Designing a minibinder against YgaV

The starting design is a 72-residue helical minibinder that lays its second and third helices against YgaV, a putative bacterial helix-turn-helix transcriptional regulator.

Target sequence: MLHPEFFKALSDPNRILLLAKLSAGGEPSTVSEAADCCTVDLSVVSRHLATMRDAGVLTAEKRGREVFYSVPYAELAANLRSIADALEACCGPESTHDNERKTDV

Starting binder sequence: DKKFTKEEIEKIFEELKKMYESGELSEEMFTLAVVIMILLMAAMKKEDEELTEELYETLEKLMKIIEKKYNQ

Here is the predicted structure of the unmutated complex.
């Protein structure tokens, strides 16, 4: 498992919805703007966003008294590709040893 | 060469959700697929071709892994 905090950060339905909301908007969002997708209190949304930030799922920028969250698309895409590559290597036959005992393909 | 439309992505999500709820798909695999699909839809909306292609490739690889397990 390459990214346990990443998985933990996304193991909550509200955090998945927040990711979807922030991704659909394409612009940095305040807690208030992000909470539009959810029926929970702003304090709960604020904690979700902070959890996602700490895990690297979101980035945050403080502008005065407000925090603006955004999706780091390139970093997330690279992490997701890395995880998929590791799963492919883990779950398939390894190419390193199989052919030493046999010459058939 | 396989391209996903928004509707196809939504159908894939529903299928994976059923597999997850039935215990056939691990939580980690389901979460990974969902996150990839969310970002892919966003990349398509932004018309970011490079990001879209990367996320398409990642999702396709993951779906092949899942299909191999499901069909075995």
């Amino acid at each position: 498992m390459l990214h346990p905090e990443f998985f933990k950060a996304l193991s909550d339905p509200n955090r998945i919805l927040l990711l979807a909301k922030l991704s659909a908007g394409g612009e940095p969002s305040t807690v208030s703007e992000a909470a539009d997708c959810c029926t929970v209190d702003l304090s709960v949304v604020s904690r979700h966003l902070a959890t996602m930030r700490d895990a690297g799922v979101l980035t945050a920028e403080k502008r005065g008294r407000e925090v603006f969250y955004s999706v780091p698309y390139a970093e997330l895409a690279a992490n997701l590709r890395s995880i998929a590559d590791a799963l492919e290597a883990c779950c398939g036959p390894e190419s390193t040893h199989d052919n030493e005992r046999k010459t058939d393909v | 060469d396989k391209k996903f439309t928004k509707e196809e992505i939504e159908k894939i999500f529903e299928e994976l959700k059923k597999m997850y709820e039935s215990g056939e798909l691990s939580e980690e695999m389901f979460t990974l697929a969902v996150v990839i699909m969310i970002l892919l839809m966003a990349a398509m909306k932004k018309e970011d071709e490079e990001l879209t292609e990367e996320l398409y490739e990642t999702l396709e690889k993951l779906m092949k892994i899942i299909e191999k397990k499901y069909n075995q």

On the binder's second helix, Leu32, Val35 and Leu39 cover a nonpolar patch that includes the target's Leu10, Leu19, Tyr73, Leu76, Leu80 and Ile83. On its third, Glu54 forms a salt bridge with target Arg81, and Lys61 pairs with target Asp85 and Glu88.

All structures and binding effects here are computed estimates that only experiments could confirm. Each round mutates the reference, the best design so far, and is compared with it.

Round 1. Q: Is the T31I, T58I, K69R variant expected to keep, gain or lose binding? A: It is likely to keep it, and the reference stands. Binder Thr31 meets only target Leu10, whereas isoleucine also reaches Phe7 and Ser11. Binder Ile58 keeps target Leu80 and adds Arg81, while position 69 stays clear of the target. Broader contact brings no evident advantage in this combination.

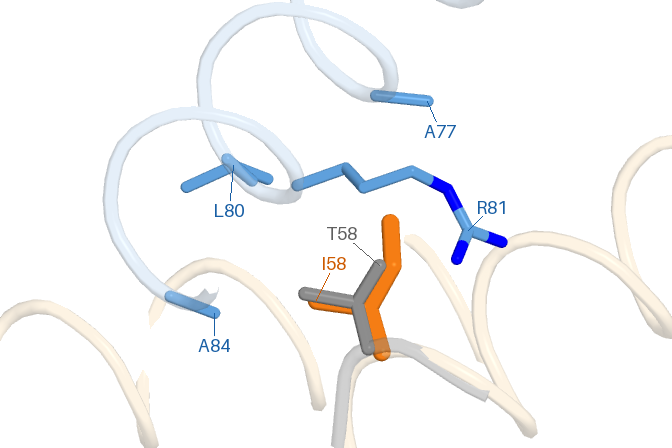
T58I is shown beside target Leu80 and Arg81, with the old side chain gray, the new one orange and target residues blue. Only one of the repeated predictions is pictured each time, with dashes for its possible hydrogen bonds; the text goes by what most predictions agree on, which may be fewer bonds.

Round 2. Q: Do E54Q, L62V and K68A weaken the interaction? A: No, it is predicted to be essentially unaffected, so the reference stays. Neutral Gln54 on the binder still rests against target Ala77 but gives up the salt bridge to Arg81, suggesting that this charge pair is dispensable here. Binder positions 62 and 68 only graze the target to begin with.

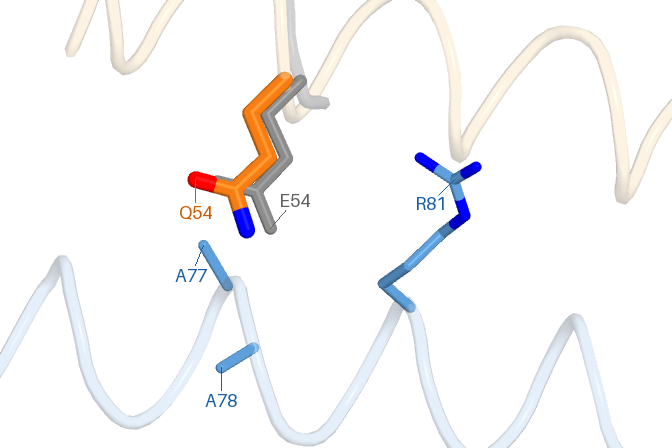
E54Q is shown with target Ala77, Ala78 and Arg81.

Round 3. Q: How would you categorise V35L, L39D, K61F and K68I together: affinity-enhancing, affinity-reducing or affinity-neutral? A: Strongly affinity-reducing, by prediction, and the variant is dropped. It cannot be placed reliably on the target. Aspartate brings a charge to where binder Leu39 meets target Tyr73 and Leu76, and phenylalanine cannot form binder Lys61's salt bridges. Either could be costly, as could extra bulk at binder position 35.

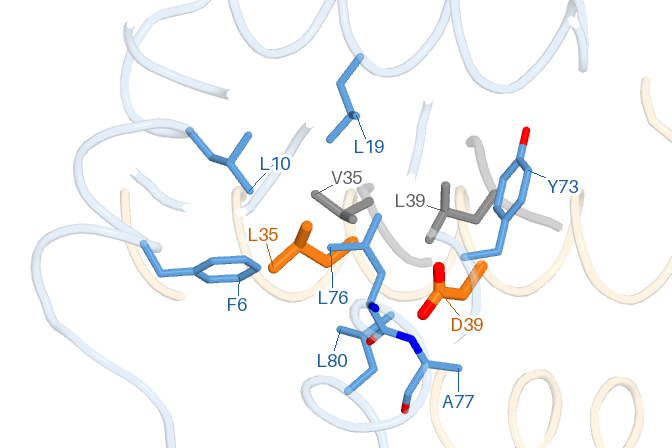
V35L and L39D are shown near target Leu10, Leu19, Tyr73, Leu76 and Leu80.

Round 4. Q: Is it true that E27M, I38V, L51V and K61L would leave binding unaffected? A: No, predicted binding drops sharply, and the reference is kept. Binder Leu61 still lies against target Asp85 and Glu88 but cannot pair with their charges. The shorter binder Val38 loses target Leu19, and binder Leu39 and Ala42 lose target Tyr73. Added contacts from binder Met27 to target Ser11 and binder Val51 to target Ala74 apparently do not compensate.

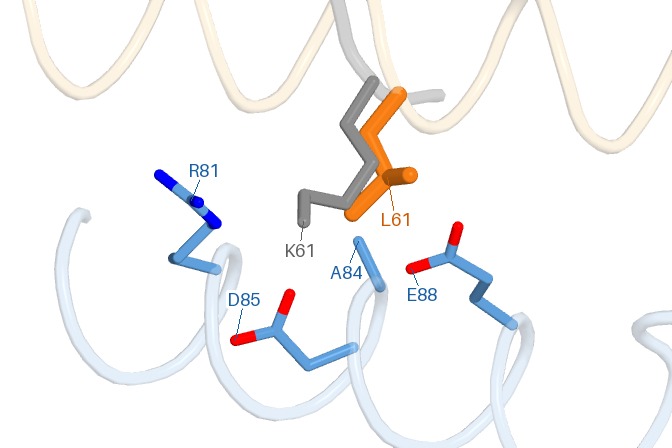
K61L is shown with target Ala84, Asp85 and Glu88.

Round 5. Q: Should we expect E28L, V35W and I65S to keep, gain or lose binding? A: They are likely to lose binding and are set aside. Binder Trp35 hydrogen-bonds to the backbone of target Leu10 and reaches Val57, but loses the Leu80 contact that valine makes, so the ring may be too large. Binder Ser65 only brushes target Leu87 and Glu88, which isoleucine covers. Binder position 28 keeps target Phe7.

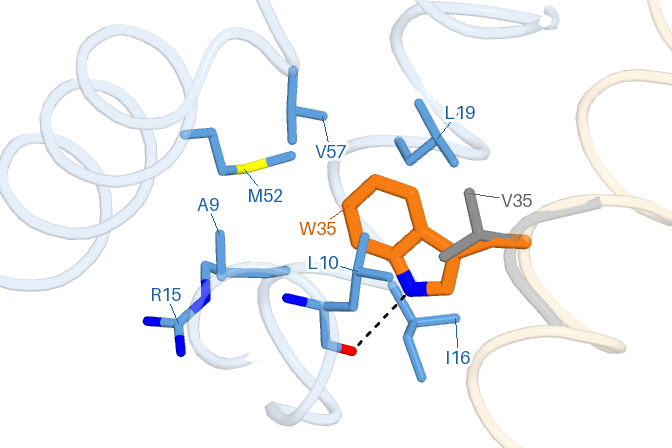
V35W is shown among target Leu10, Leu19 and Val57.

Round 6. Q: Do M29S, L32M, E54D and L62K weaken the interaction? A: Yes, the predicted weakening is large, and none is kept. The model finds no dependable arrangement for the pair. In the reference, binder Met29 covers target Leu87, with binder Leu62 at its edge. A small polar serine and a charged lysine plausibly suit that greasy spot poorly, though the other mutations may contribute.

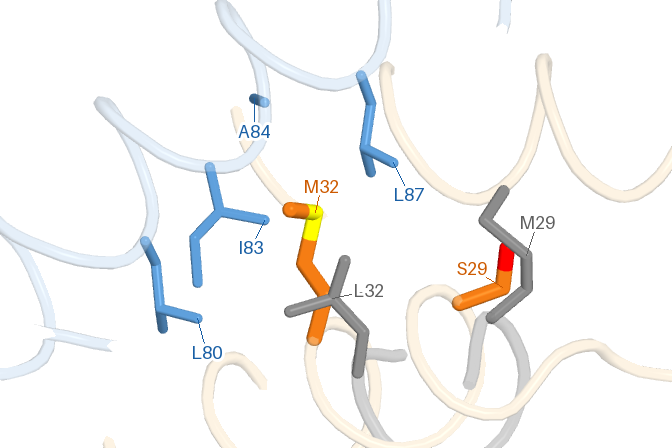
L32M and M29S are shown near target Leu80, Ile83 and Leu87.

Round 7. Q: Are E27M, L32M and V35M together affinity-enhancing, affinity-reducing or affinity-neutral? A: They are computed to be affinity-reducing, so the reference holds. Binder Met32 adds target Phe7 and Ala84, Met27 reaches target Lys8, and Met35 trades target Leu19 for Phe6. Yet binder Ala42 loses target Tyr73, binder Lys45 loses its hydrogen bond to target Ala24, and the bridge to target Arg81 breaks. The long, flexible methionines may unsettle the rest of the interface.

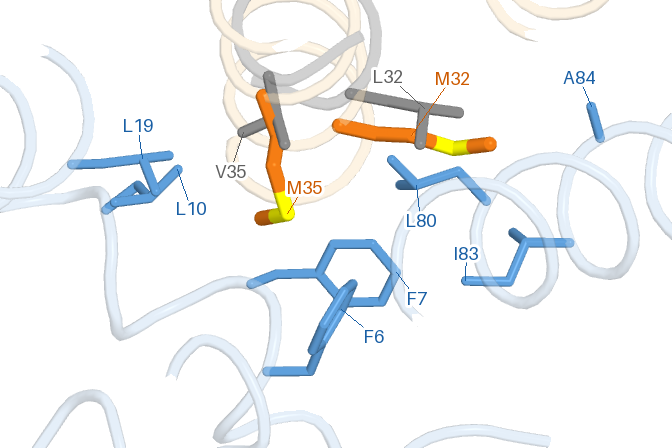
V35M and L32M are shown with target Phe6, Phe7, Leu10, Leu80 and Ile83.

Round 8. Q: Would T31F, I36W, E54L and L55Y leave binding unaffected? A: No, modelled binding falls steeply, and the variant is discarded. Its position on the target is uncertain. Aromatic rings replace smaller binder side chains facing target Leu10, Leu80 and Ala77, so crowding is a reasonable guess. Binder position 54 also gives up its charge.

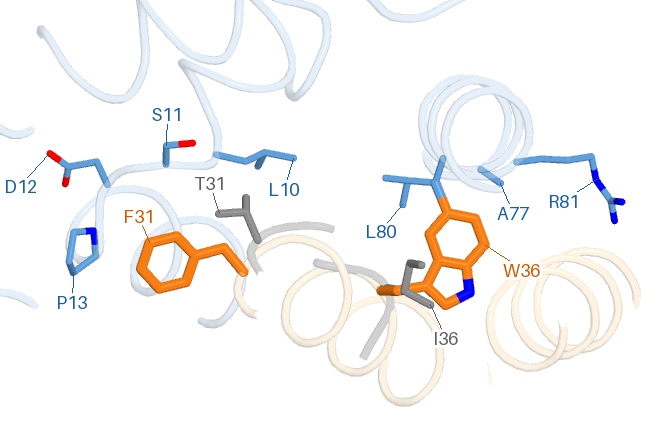
T31F and I36W are shown near target Leu10, Ser11 and Leu80.

Round 9. Q: Is the K11R, E28N, T31I, T58I variant expected to keep, gain or lose binding? A: It is likely to gain binding and becomes the reference. The isoleucines broaden their contacts as in round 1. Binder Leu32 also picks up target Phe7, and binder Val35 exchanges target Leu10 for Phe6. Binder Asn28 stays on target Phe7, while Arg11 is away from the interface. Since round 1 shows no gain with the same isoleucines, K11R, E28N or the absence of K69R presumably matters.

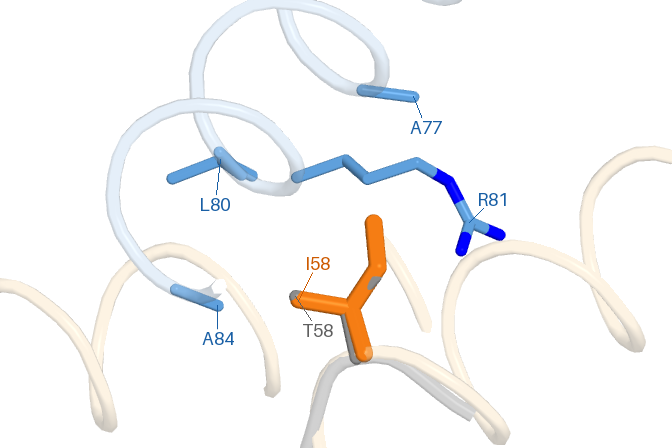
T58I is shown with target Ala77, Leu80, Arg81 and Ala84.

Round 10. Q: Do I31K, L39H and E54R weaken the interaction? A: Yes, severely in the prediction, so the reference is unchanged. No trustworthy complex emerges. Lysine puts a charge where binder Ile31 covers target Phe7 and Leu10, histidine puts a polar ring by target Tyr73 and Leu76, and binder Arg54 would face the like-charged target Arg81. Each is a plausible mismatch.

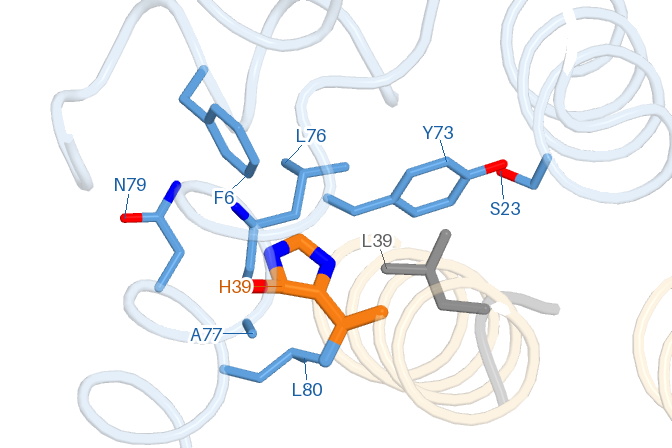
L39H is shown near target Tyr73, Leu76 and Leu80.

Round 11. Q: Would you call I36W, I38F, L51Y and E54L affinity-enhancing, affinity-reducing or affinity-neutral as a set? A: Heavily affinity-reducing in the model, and they are left behind. The binder has no convincing placement. Its Ile36, Ile38 and Leu51 sit against target Leu80, Ala20 and Tyr73 respectively, where rings may not fit. I36W and E54L recur from round 8, but neither is tested alone.

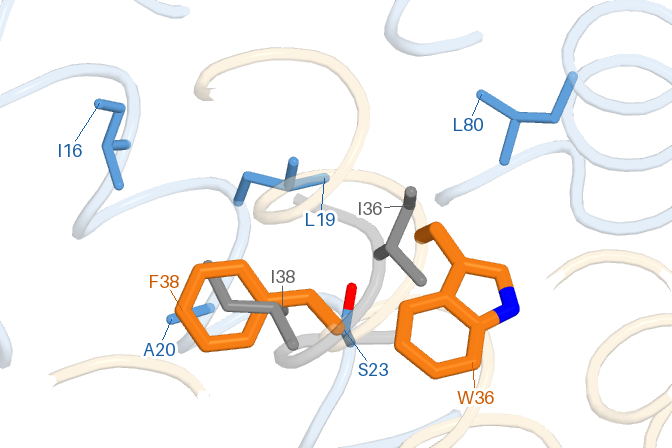
I38F and I36W are shown near target Leu19, Ala20 and Leu80.

Round 12. Q: Is it true that M29E, L51I and L55W would leave binding unaffected? A: No, a large drop is predicted, and the reference remains. How the variant would dock is unclear. Binder Glu29 would bring a charge to target Leu87, and Trp55 would need room where leucine lies against target Ala77. Isoleucine at binder position 51 changes the shape offered to target Tyr73.

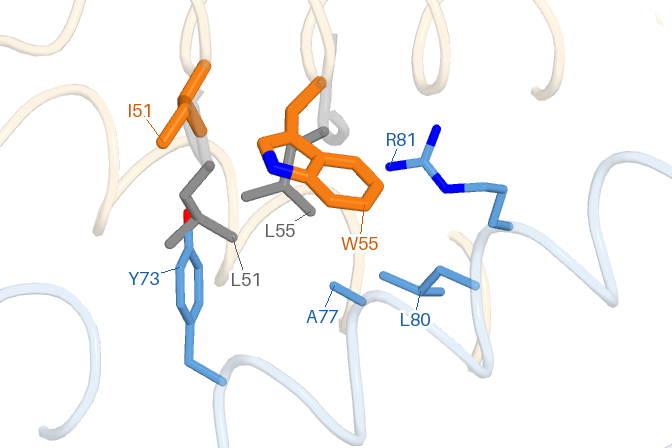
L55W and L51I are shown near target Tyr73 and Ala77.

Round 13. Q: Are E27Q, I36T, K64R and K68R expected to keep, gain or lose binding? A: They are likely to gain binding, and all pass into the reference. Binder Thr36 loosens its contact with target Leu80, and Gln27 still skims target Ser11. Binder Arg64 comes within reach of the oppositely charged target Glu88, Arg68 trades target Pro93 for a glancing touch on Cys91, and Leu62 settles against target Ala84. These modest shifts do not single out a cause.

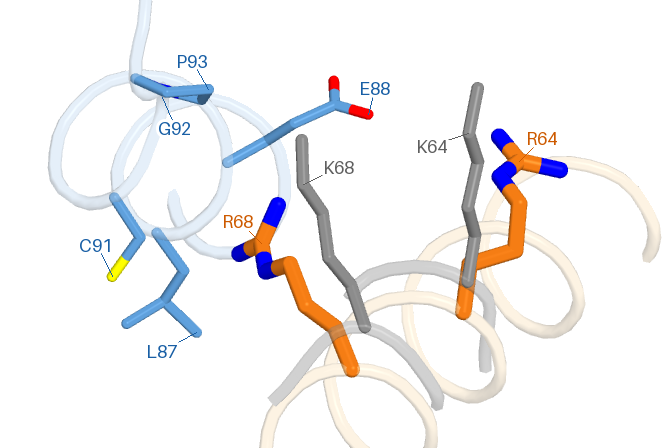
K68R and K64R are shown with target Glu88, Cys91 and Pro93.

Round 14. Q: Do Q27M, V34P, L39E and E57K weaken the interaction? A: Yes, the computed loss is large, and none is adopted. The complex is not reliably modelled. Proline may disrupt the binder's second helix, glutamate places a charge against target Tyr73 and Leu76, and lysine removes the salt bridge that binder Glu57 makes with target Arg81 in the reference.

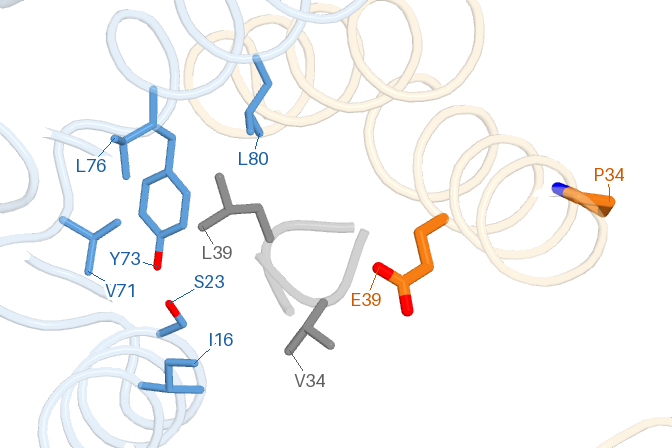
L39E and V34P are shown near target Ile16, Tyr73 and Leu76, with the variant laid onto the earlier design's pose.

Round 15. Q: Is the combination E49K, Y56D, K69R affinity-enhancing, affinity-reducing or affinity-neutral? A: It is predicted to be affinity-enhancing and becomes the reference. All these positions lie on the binder's third helix, and none holds a lasting contact with the target before or after. The contacts do not explain the gain.

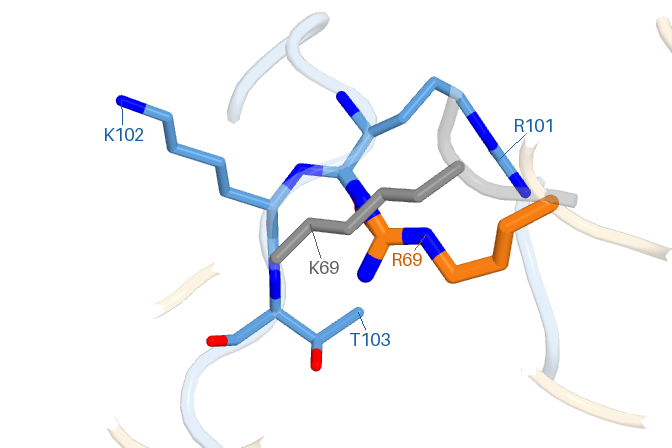
K69R is shown with target Arg101, Lys102 and Thr103.

Round 16. Q: Would L32G, L39Y, K46R and L51V leave binding unaffected? A: No, expected binding drops greatly, and the reference stays. The model cannot settle on a placement. Glycine removes the binder side chain that covers target Phe7 and Ile83, and tends to destabilise helices. The other mutations all border target Tyr73, where a tyrosine at binder position 39 may be too bulky.

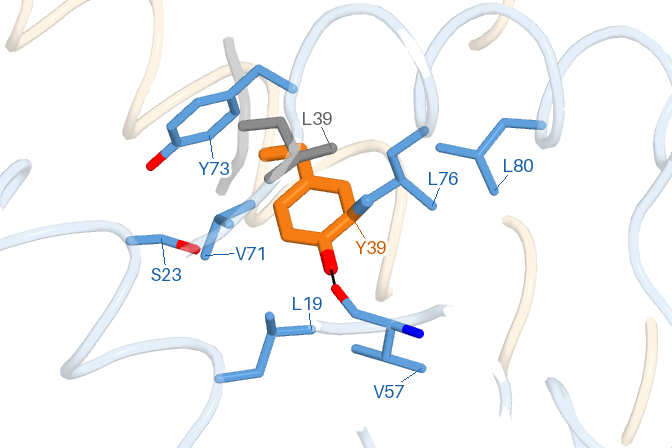
L39Y is shown near target Tyr73, Leu76 and Leu80.

Round 17. Q: Is the I38D, K46F, I65N, R69T variant expected to keep, gain or lose binding? A: It is likely to keep it, without displacing the reference. Binder Asp38 retains target Ala20 but loses Leu19, Asn65 only brushes target Leu87, and Ala42 loses target Ser23 and Tyr73. Binder Phe46 now lies against target Gly26 and Tyr73, which may offset these losses. Positions 38 and 65 appear to tolerate polar side chains here.

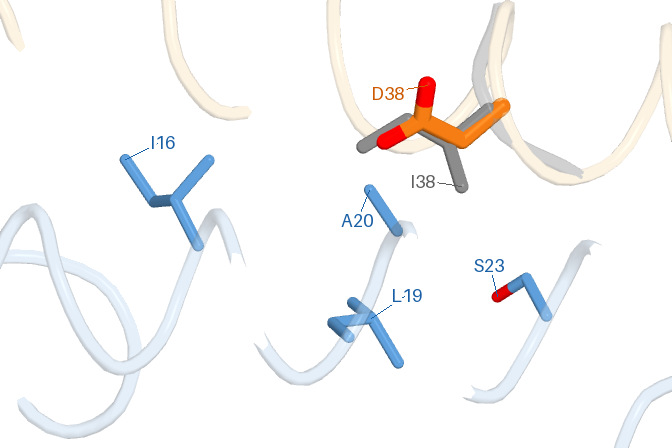
I38D is shown with target Ile16, Leu19, Ala20 and Ser23.

Round 18. Q: Do L32A, L51F, R64A and R69Y weaken the interaction? A: Yes, by a wide predicted margin, so they are dropped. The binder shifts on the target. Its Ala32 no longer reaches target Phe7 or Ile83, Phe51 leaves target Tyr73, and Ala64 cannot keep the bridge that arginine now makes to target Glu88. Losing these anchors together may explain the movement.

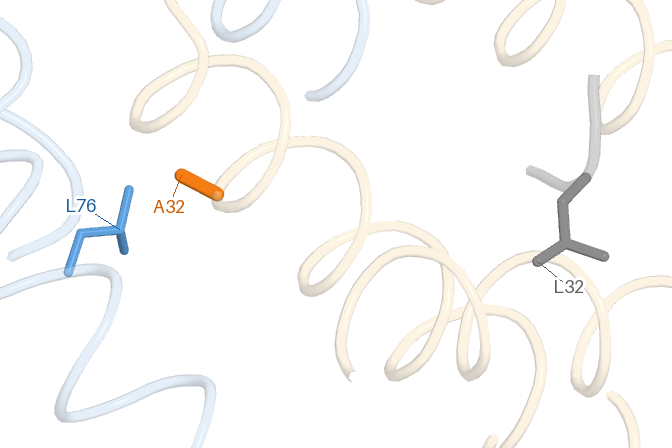
L32A is shown with target Leu76, the old binder being laid onto the new pose.

Round 19. Q: Are N28D, M29F, L32I and I65W together affinity-enhancing, affinity-reducing or affinity-neutral? A: Affinity-reducing, by prediction, and the reference stands. Binder Asn28 by now hydrogen-bonds to the backbone of target Asp104; aspartate loses that bond and may be repelled by the acidic side chain. Binder Phe29 and Ile32 keep their partners, while Trp65 trades target Glu88 for a hydrogen bond to the Cys91 backbone. Binder Gln27, Val35 and Ala42 lose target Ser11, Phe6 and Tyr73 respectively, suggesting a poorer overall fit.

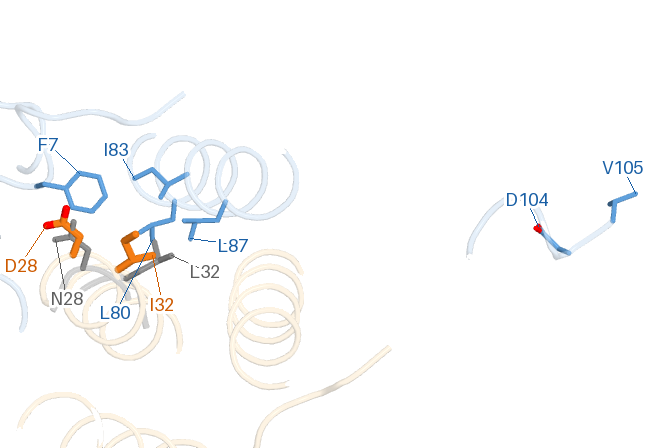
L32I and N28D are shown with target Phe7, Ile83 and Asp104.

The best design is the one from round 15, which also carries the mutations of rounds 9 and 13. It is predicted to bind far better than the start, with a confidently modelled interface.

Final binder sequence: DKKFTKEEIERIFEELKKMYESGELSQNMFILAVVTMILLMAAMKKEDKELTEELDEILEKLMRIIERRYNQ

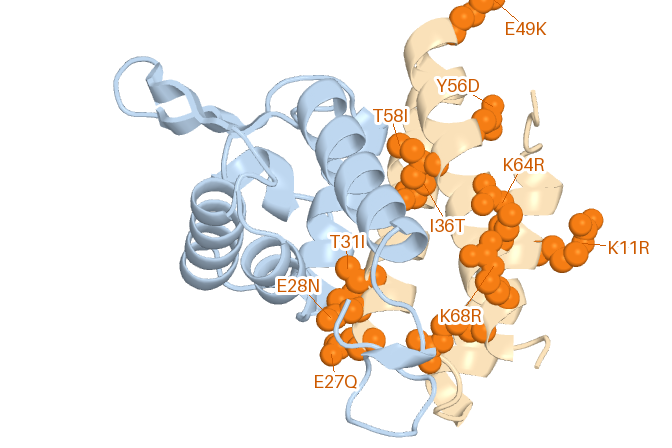
The whole final complex is shown with the target pale blue, the binder pale orange and side chains that differ from the start as orange spheres.

What does YgaV want from a binder? Mutations are only tested in groups, so single-position preferences are inferences. The predictions favor a core of medium-sized nonpolar side chains: binder Ile31 and Leu32 against target Phe7, Val35 against target Phe6, Leu19 and Leu80, and Leu39 and Leu51 around target Tyr73. Binder Met29 covers target Leu87, while Leu55 and Ile58 meet target Ala77.

Around that core, they favor complementary charges, with binder Lys61 and Arg64 facing the target's acidic Asp85 and Glu88 patch, and binder Glu54 and Glu57 facing target Arg81, although glutamine is tolerated at 54. Neutral amides at binder positions 27 and 28 hydrogen-bond to the target backbone, and positions 36, 38 and 65 can accept some polarity.

The predictions disfavor aromatic bulk at binder positions 31, 35, 36, 51 and 55, charged or polar residues at 29 and 39, a shortened side chain at 32, and loss of the positive charge at 61. Every variant that replaces binder Leu32, Val35, Leu39 or Leu51 is predicted to bind less well, so those are the first residues to preserve.